The target, the ubiquitin-like protein ISG15 from Ambystoma mexicanum: MQLNVKFLTGAVYTLDANPSMAVSTLKAEVARKTGVPAHQQKLGSQKNGYVELQDTARLSEYNLSPGDTLLLVVKEDASFEVFLMTDKGRKSQYTIKPSELVSEFKGRIYEKEKVQVSQFWLSYDSKQLEDRQKLGEYNIAPGGTIYMNLRLRGG

The starting minibinder, 76 residues long: SDYKEILDEIKSYISDEEVQKEYKNIIIFIKKLESPKELEQGLEYLKNELEKNGISPKKIADILNKIIIVFPKKNQ

The predicted pose of the binder on its target:
């Protein structure tokens, strides 16, 4: 079914969705079309009052029909705390923003942990964090653990 | 109740009961906003809807100011 996603400023985007789709999957498609990271999306339906769509729910739970419009509220790029599991097995606490680049975060790790940026890569939830991406692209939970992995030199 | 007074004021400018229901839903939505940045978006949305219904800029500004005043109390 086609759904409309409307910014409160007036811009409207059309998406294809199916009722069995998780809300988190819909938010990923919204992010792709609008540039708003999924972490910063608050999607809601006004068909009966107002109901915010929950990430873990399916679209079928919200009584949506073809042509319905969802309101998109863009949340603040709020800082939150995470842990870095270092190569030495210690957790180090960091405050991050979804809009921070992975490369910028790695620079902060170098300054605090004294490991050269060229010597490590980061992972979260089994995904490698890429330097050019914003931290918000990886759906890092507040209080979550990011892993430092040392790079091997050729042989 | 502060939001009820604001909704009642909006309803006083609008005779169509279906349109009144739409504004009730908008006020419910605004009450669920969690930050000043979200409120800013909600106020722009409400402003645009009031303009579509022909409400004067002065009356719109008064309504929006009342919401700005009550919003911090809701989040305490």
């Amino acid at each position: 079914m086609q759904l409309n996603v409307k910014f409160l400023t007036g811009a409207v985007y059309t998406l294809d969705a199916n009722p069995s789709m998780a809300v988190s999957t819909l938010k990923a498609e919204v992010a792709r079309k609008t540039g708003v990271p999924a972490h910063q999306q608050k999607l809601g339906s006004q068909k009966n009052g107002y109901v915010e769509l929950q990430d873990t729910a399916r679209l079928s739970e919200y009584n949506l029909s073809p042509g319905d419009t969802l309101l998109l509220v863009v949340k603040e790029d709020a800082s939150f705390e995470v842990f870095l599991m270092t190569d030495k097995g210690r957790k180090s606490q960091y405050t991050i923003k979804p809009s921070e680049l992975v490369s910028e975060f790695k620079g902060r790790i170098y300054e605090k942990e004294k490991v050269q940026v060229s010597q490590f890569w980061l992972s979260y939830d089994s995904k490698q964090l890429e330097d050019r991406q914003k931290l918000g692209e990886y759906n890092i939970a507040p209080g979550g653990t990011i892993y430092m992995n040392l790079r091997l030199r050729g042989g | 109740s502060d939001y009820k007074e604001i909704l009642d004021e909006i309803k006083s400018y609008i005779s169509d009961e279906e349109v009144q229901k739409e504004y009730k839903n908008i006020i419910i939505f605004i009450k669920k906003l969690e930050s000043p940045k979200e409120l800013e978006q909600g106020l722009e949305y409400l402003k645009n809807e009031l303009e579509k219904n022909g409400i004067s800029p002065k009356k719109i500004a008064d309504i929006l100011n009342k919401i700005i005043i009550v919003f911090p109390k809701k989040n305490q």

The site spans the target's strands, including Lys42, Leu71, Val73 and Val74, and loops bearing Leu8, Gln46, Tyr50 and Glu76. The binder meets it with helices 2 and 3 and their connecting loop. All structures and binding effects here come from computer prediction, not laboratory measurement.

Each design swaps binder residues in the template, the best design so far, and is compared with it. The template changes only when a design improves on it.

With Lys32 to Glu and Ser35 to Asp, would the binder hold the target more firmly?

Prediction: No, far less firmly. In the template, Lys32 on helix 2 rests against target Tyr50, and loop residue Ser35 grazes target Glu76. The design has no reliable pose; added negative charge near Glu76 may contribute.

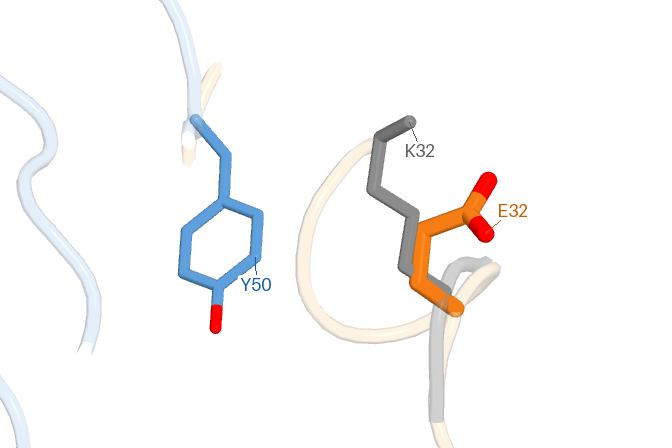
Lys32 to Glu, with the old side chain gray, the new one orange and target Tyr50 blue. Throughout, dashed lines are the polar contacts of just the one model drawn; the discussion ignores those that don't recur across predictions.

What would you expect Gly42 to Ala and Val70 to Ala to do to binding?

Prediction: Probably weaken it greatly. Gly42 on helix 3 just reaches target Leu8, while Val70 on helix 4 has no lasting target contact. No convincing complex emerges. An added methyl might crowd Leu8, or trimming valine might loosen the fold.

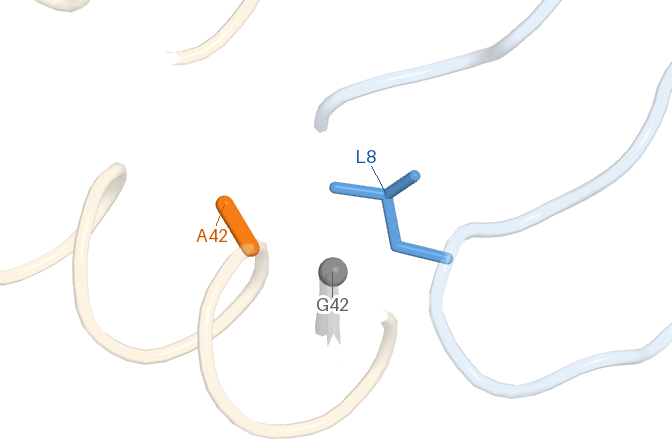
Gly42 to Ala beside target Leu8.

Is Leu33 to Trp with Glu38 to Pro enhancing, neutral or detrimental for affinity?

Prediction: Strongly detrimental. Loop residue Leu33 and helix 3's Glu38 both touch target Val73, and Glu38 forms a salt bridge with target Lys42. The design cannot be placed confidently. Proline removes the charge and may distort the helix, while tryptophan may be too bulky.

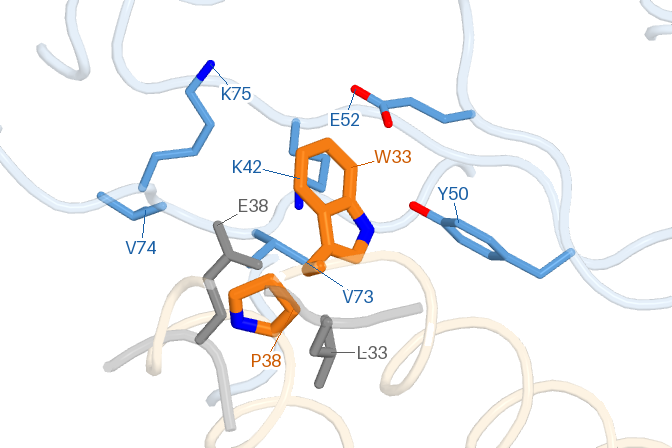
Leu33 to Trp and Glu38 to Pro, overlaid on the template's pose near target Lys42 and Val73.

Would Leu33 to Tyr and Gln41 to Tyr be a gain or a loss for binding?

Prediction: A large loss. Leu33 covers target Val73, while Gln41 on helix 3 meets target Leu8 and hydrogen-bonds to the target backbone at Val74. The new pose is uncertain, perhaps because rings cannot fit these spaces.

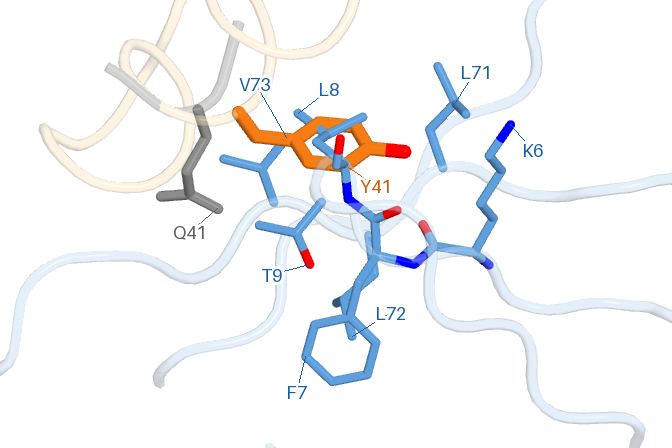
Gln41 to Tyr, overlaid on the template's pose near target Leu8, Leu71 and Val73.

A quick check on Lys11 to Phe and Ile67 to Val: gain, loss or wash?

Prediction: Gain, and this design becomes the template. Neither position, on helices 1 and 4 respectively, steadily touches the target before or after. Binder Glu38 gains packing against target Lys42, while binder Asn25 loses hydrogen bonds to target Gln46 and Gly49. These contacts do not readily explain the improvement.

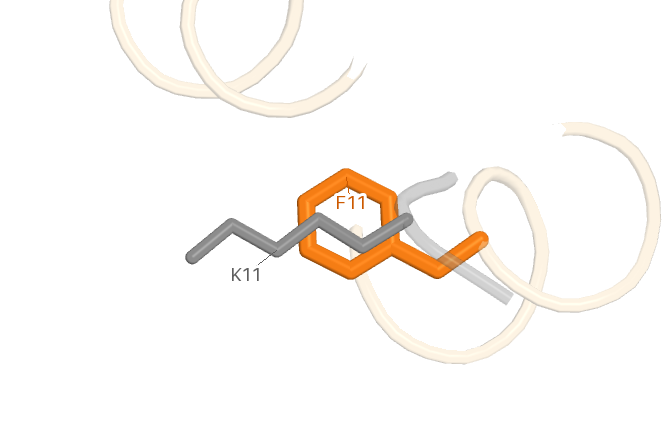
Lys11 to Phe, with no target residue close enough to draw.

Would Glu34 to Lys and Glu49 to Gln make a stronger or weaker binder?

Prediction: Much weaker. Loop position 34 loses its salt bridge with target Lys42, and position 49 on helix 3 its faint touch on target Lys6. Binder Glu38 also stops packing against Lys42. The charge reversal is the likelier cause, though it is not isolated.

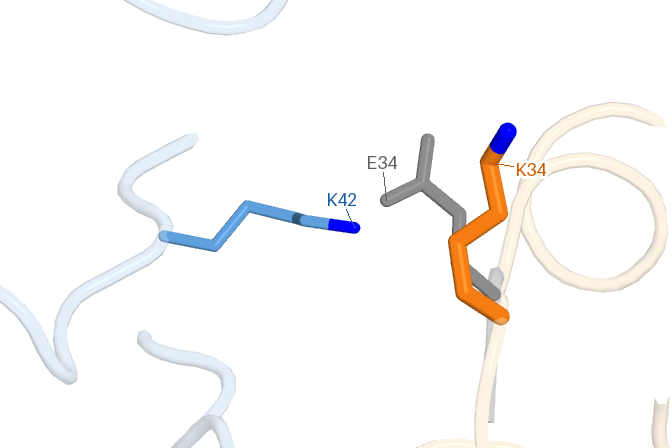
Glu34 to Lys beside target Lys42.

Would Gln41 to Leu and Tyr45 to Phe give a firmer hold?

Prediction: No, a much looser one. Both template residues contact target Leu8 from helix 3, and Tyr45 also meets target Leu71. No dependable pose remains. Leucine cannot make glutamine's side-chain hydrogen bond to target Val74, which may matter, as may losing tyrosine's hydroxyl.

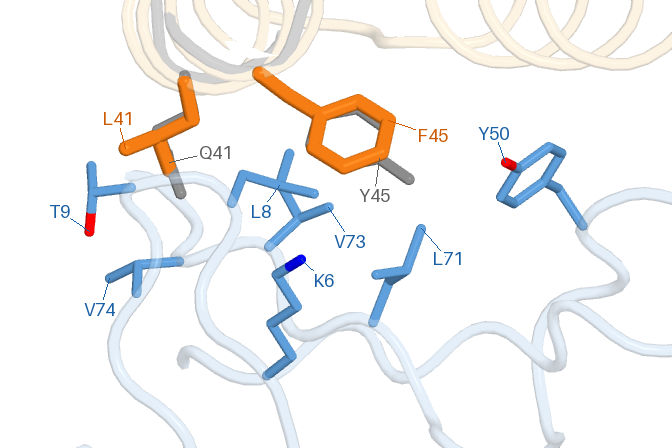
Gln41 to Leu and Tyr45 to Phe, overlaid on the template's pose near target Leu8, Leu71 and Val74.

What, if anything, should Ile26 to Glu and Phe29 to Val do to binding?

Prediction: Probably weaken it sharply. On helix 2, Phe29 nestles among target Leu8, Tyr50, Leu71 and Val73, while Ile26 makes no regular target contact. The design's placement is unresolved. Valine may be too short for this hydrophobic patch, and glutamate could unsettle the binder's own packing.

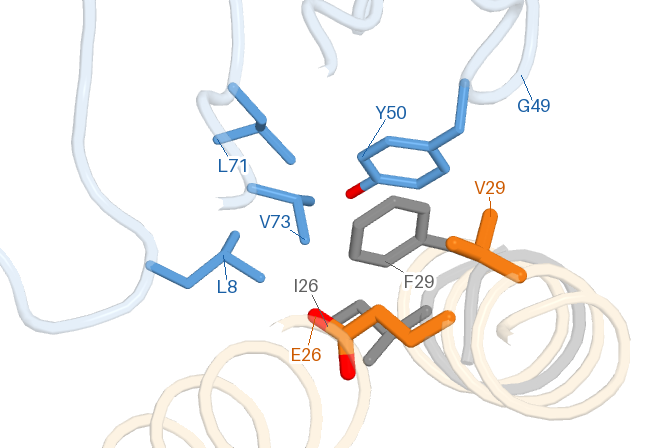
Ile26 to Glu and Phe29 to Val, overlaid on the template's pose near target Leu8, Tyr50 and Val73.

How would you classify Glu22 to Asn with Lys37 to Tyr: enhancing, neutral or detrimental?

Prediction: Enhancing, and both swaps enter the template. On helix 3, Lys37 reaches only target Glu76, whereas tyrosine also lies against target Val74 and Lys75. The ring's broader coverage plausibly helps. Position 22 on helix 2 has no steady target contact either way, but could contribute indirectly.

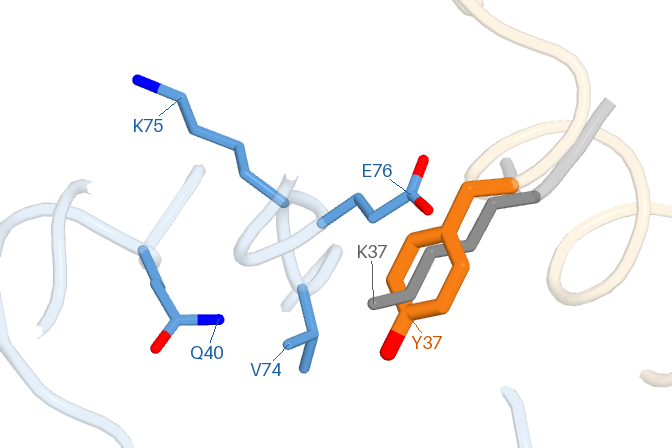
Lys37 to Tyr beside target Val74, Lys75 and Glu76.

Would binding gain or lose from Phe29 to Trp and Glu38 to Gln?

Prediction: It loses heavily. Phe29 sits on the target's hydrophobic patch and Glu38 pairs with target Lys42, but the new design finds no trustworthy pose. Tryptophan may overfill the patch, and neutral glutamine cannot form the salt bridge.

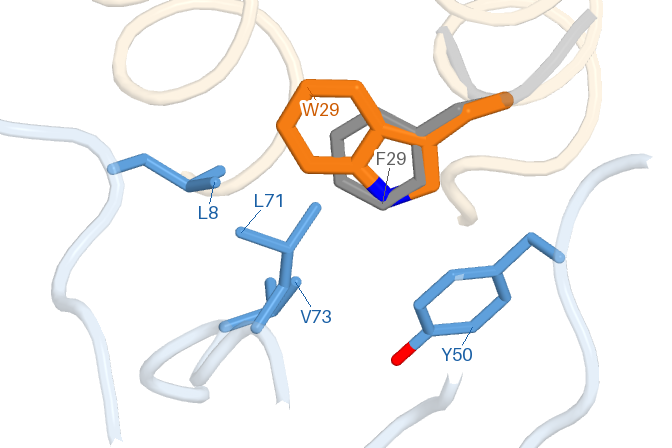
Phe29 to Trp, overlaid on the template's pose near target Leu8, Tyr50, Leu71 and Val73.

Glu38 to Ala and Gly42 to Ala: gain, loss or wash?

Prediction: A large loss. Alanine lacks the charge and reach that Glu38 offers target Lys42 and Val73, and at position 42 it adds bulk near target Leu8. The pose is uncertain, and either swap could be responsible.

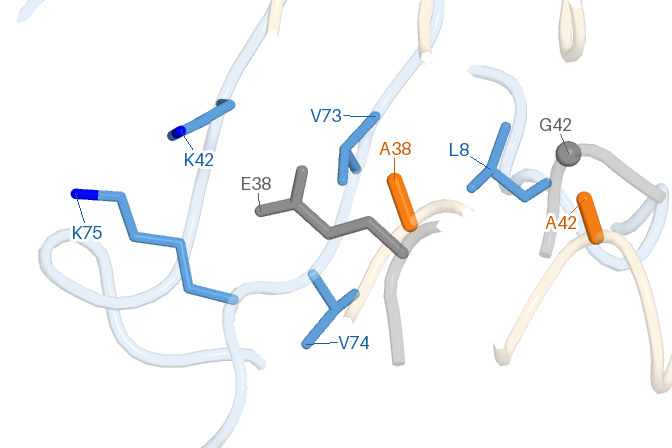
Glu38 to Ala and Gly42 to Ala beside target Leu8, Lys42 and Val73.

After Tyr37 to Trp and Tyr45 to Phe, would you call the binder stronger or weaker?

Prediction: Far weaker. Trp37 keeps contact with target Lys75 and Glu76 but loses Val74. Phe45 still meets target Leu8 and Leu71 but lacks the hydrogen bond that this template's Tyr45 makes to target Gln46. A ring alone seems insufficient at one or both positions.

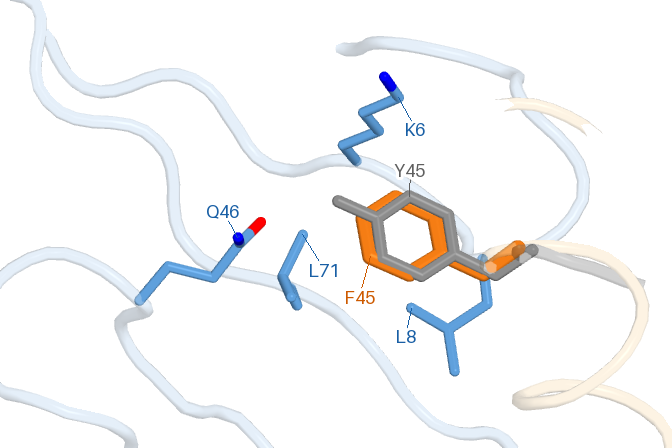
Tyr45 to Phe beside target Leu8, Gln46 and Leu71.

Given Phe29 to Met and Glu49 to Leu, would the binder hold on more firmly?

Prediction: Yes, and the template takes both swaps. Met29 retains target Leu8 and Tyr50 but gives up Leu71 and Val73; position 49 no longer brushes target Lys6. Binder Asn25 gains packing against target Gln46, as do binder Ile28 and Lys32 against Tyr50. Flexible methionine may let helix 2 settle better, though neither swap is tested alone.

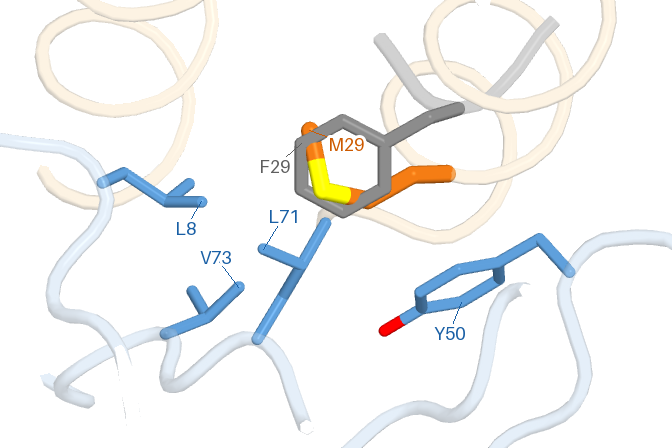
Phe29 to Met beside target Leu8, Tyr50, Leu71 and Val73.

How would you expect Asn25 to Glu and Tyr37 to Arg to affect binding?

Prediction: Probably weaken it greatly. Position 25 on helix 2 stays against target Gln46 and Gly49, but its hydrogen bond moves from the backbone of Gln46 to that of target Tyr50. Arg37 retains only target Glu76, although binder Glu38 picks up target Lys75. Losing the ring's coverage may be costly.

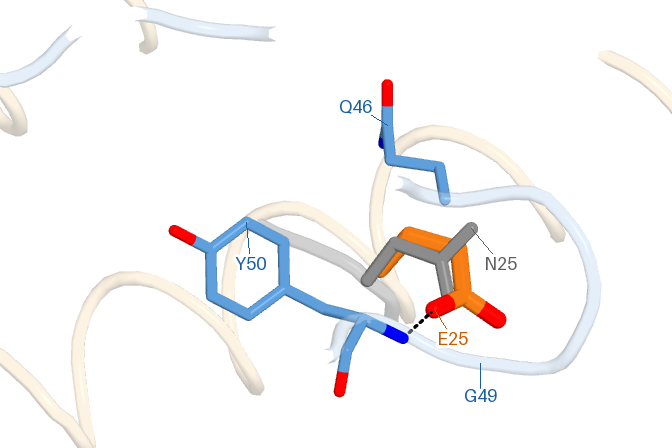
Asn25 to Glu beside target Gln46, Gly49 and Tyr50.

Is the effect of Asn25 to Tyr and Gln41 to Tyr enhancing, neutral or detrimental?

Prediction: Severely detrimental. The template's amides hydrogen-bond to the target backbone at Gln46 and Val74, respectively. With tyrosines, no credible pose appears, possibly because the larger side chains cannot reproduce that geometry.

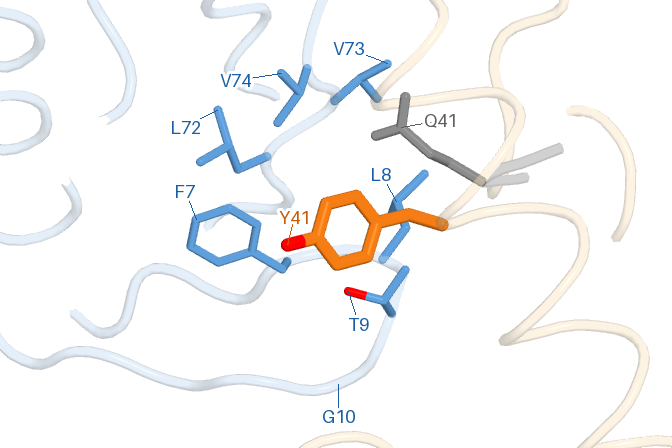
Gln41 to Tyr, overlaid on the template's pose near target Leu8, Val73 and Val74.

Would Asn22 to Thr and Asn25 to Leu bring a gain or a loss in binding?

Prediction: A large loss. Asn22 skims target Gln46 in this template, and Asn25 bonds to its backbone; neither replacement keeps a stable target contact. The binder shifts, and its Glu44 leaves target Thr9, suggesting that the asparagines help set its position.

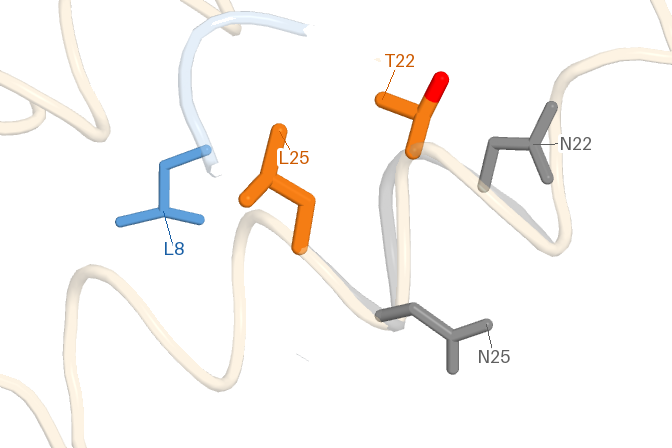
Asn22 to Thr and Asn25 to Leu, with the template overlaid on the new pose and target Leu8 drawn.

The best design carries Lys11 to Phe, Glu22 to Asn, Phe29 to Met, Lys37 to Tyr, Glu49 to Leu and Ile67 to Val. It is predicted to bind far better than the start, with a confidently modelled interface.

Its sequence: SDYKEILDEIFSYISDEEVQKNYKNIIIMIKKLESPYELEQGLEYLKNLLEKNGISPKKIADILNKVIIVFPKKNQ

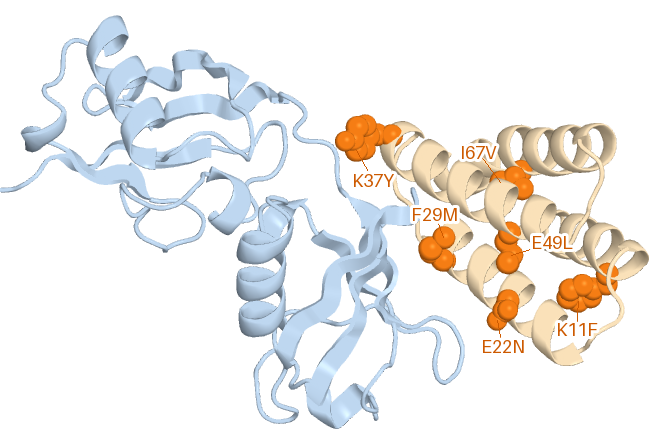
The final complex, with the target pale blue, the binder pale orange and side chains that differ from the start as orange spheres.

The predictions favor a binder that covers target Leu8, Tyr50, Leu71 and Val73 with well-fitted hydrophobic side chains: Ile28, Met29, Leu33 and Tyr45, with Lys32 also against Tyr50. Around these, they favor acidic Glu34 and Glu38 facing target Lys42, the amides of Asn25 and Gln41 bonding to the target backbone, and Tyr37 along target Val74 to Glu76.

Because the swaps come in pairs, single-position lessons remain inferences. The results argue against removing the acids at binder positions 34 and 38, the amides at 25 and 41, or the hydroxyl at 45. They also disfavor rings at 33, valine or tryptophan at 29, tryptophan or arginine at 37, new acids at 32 and 35, and even alanine in place of Gly42.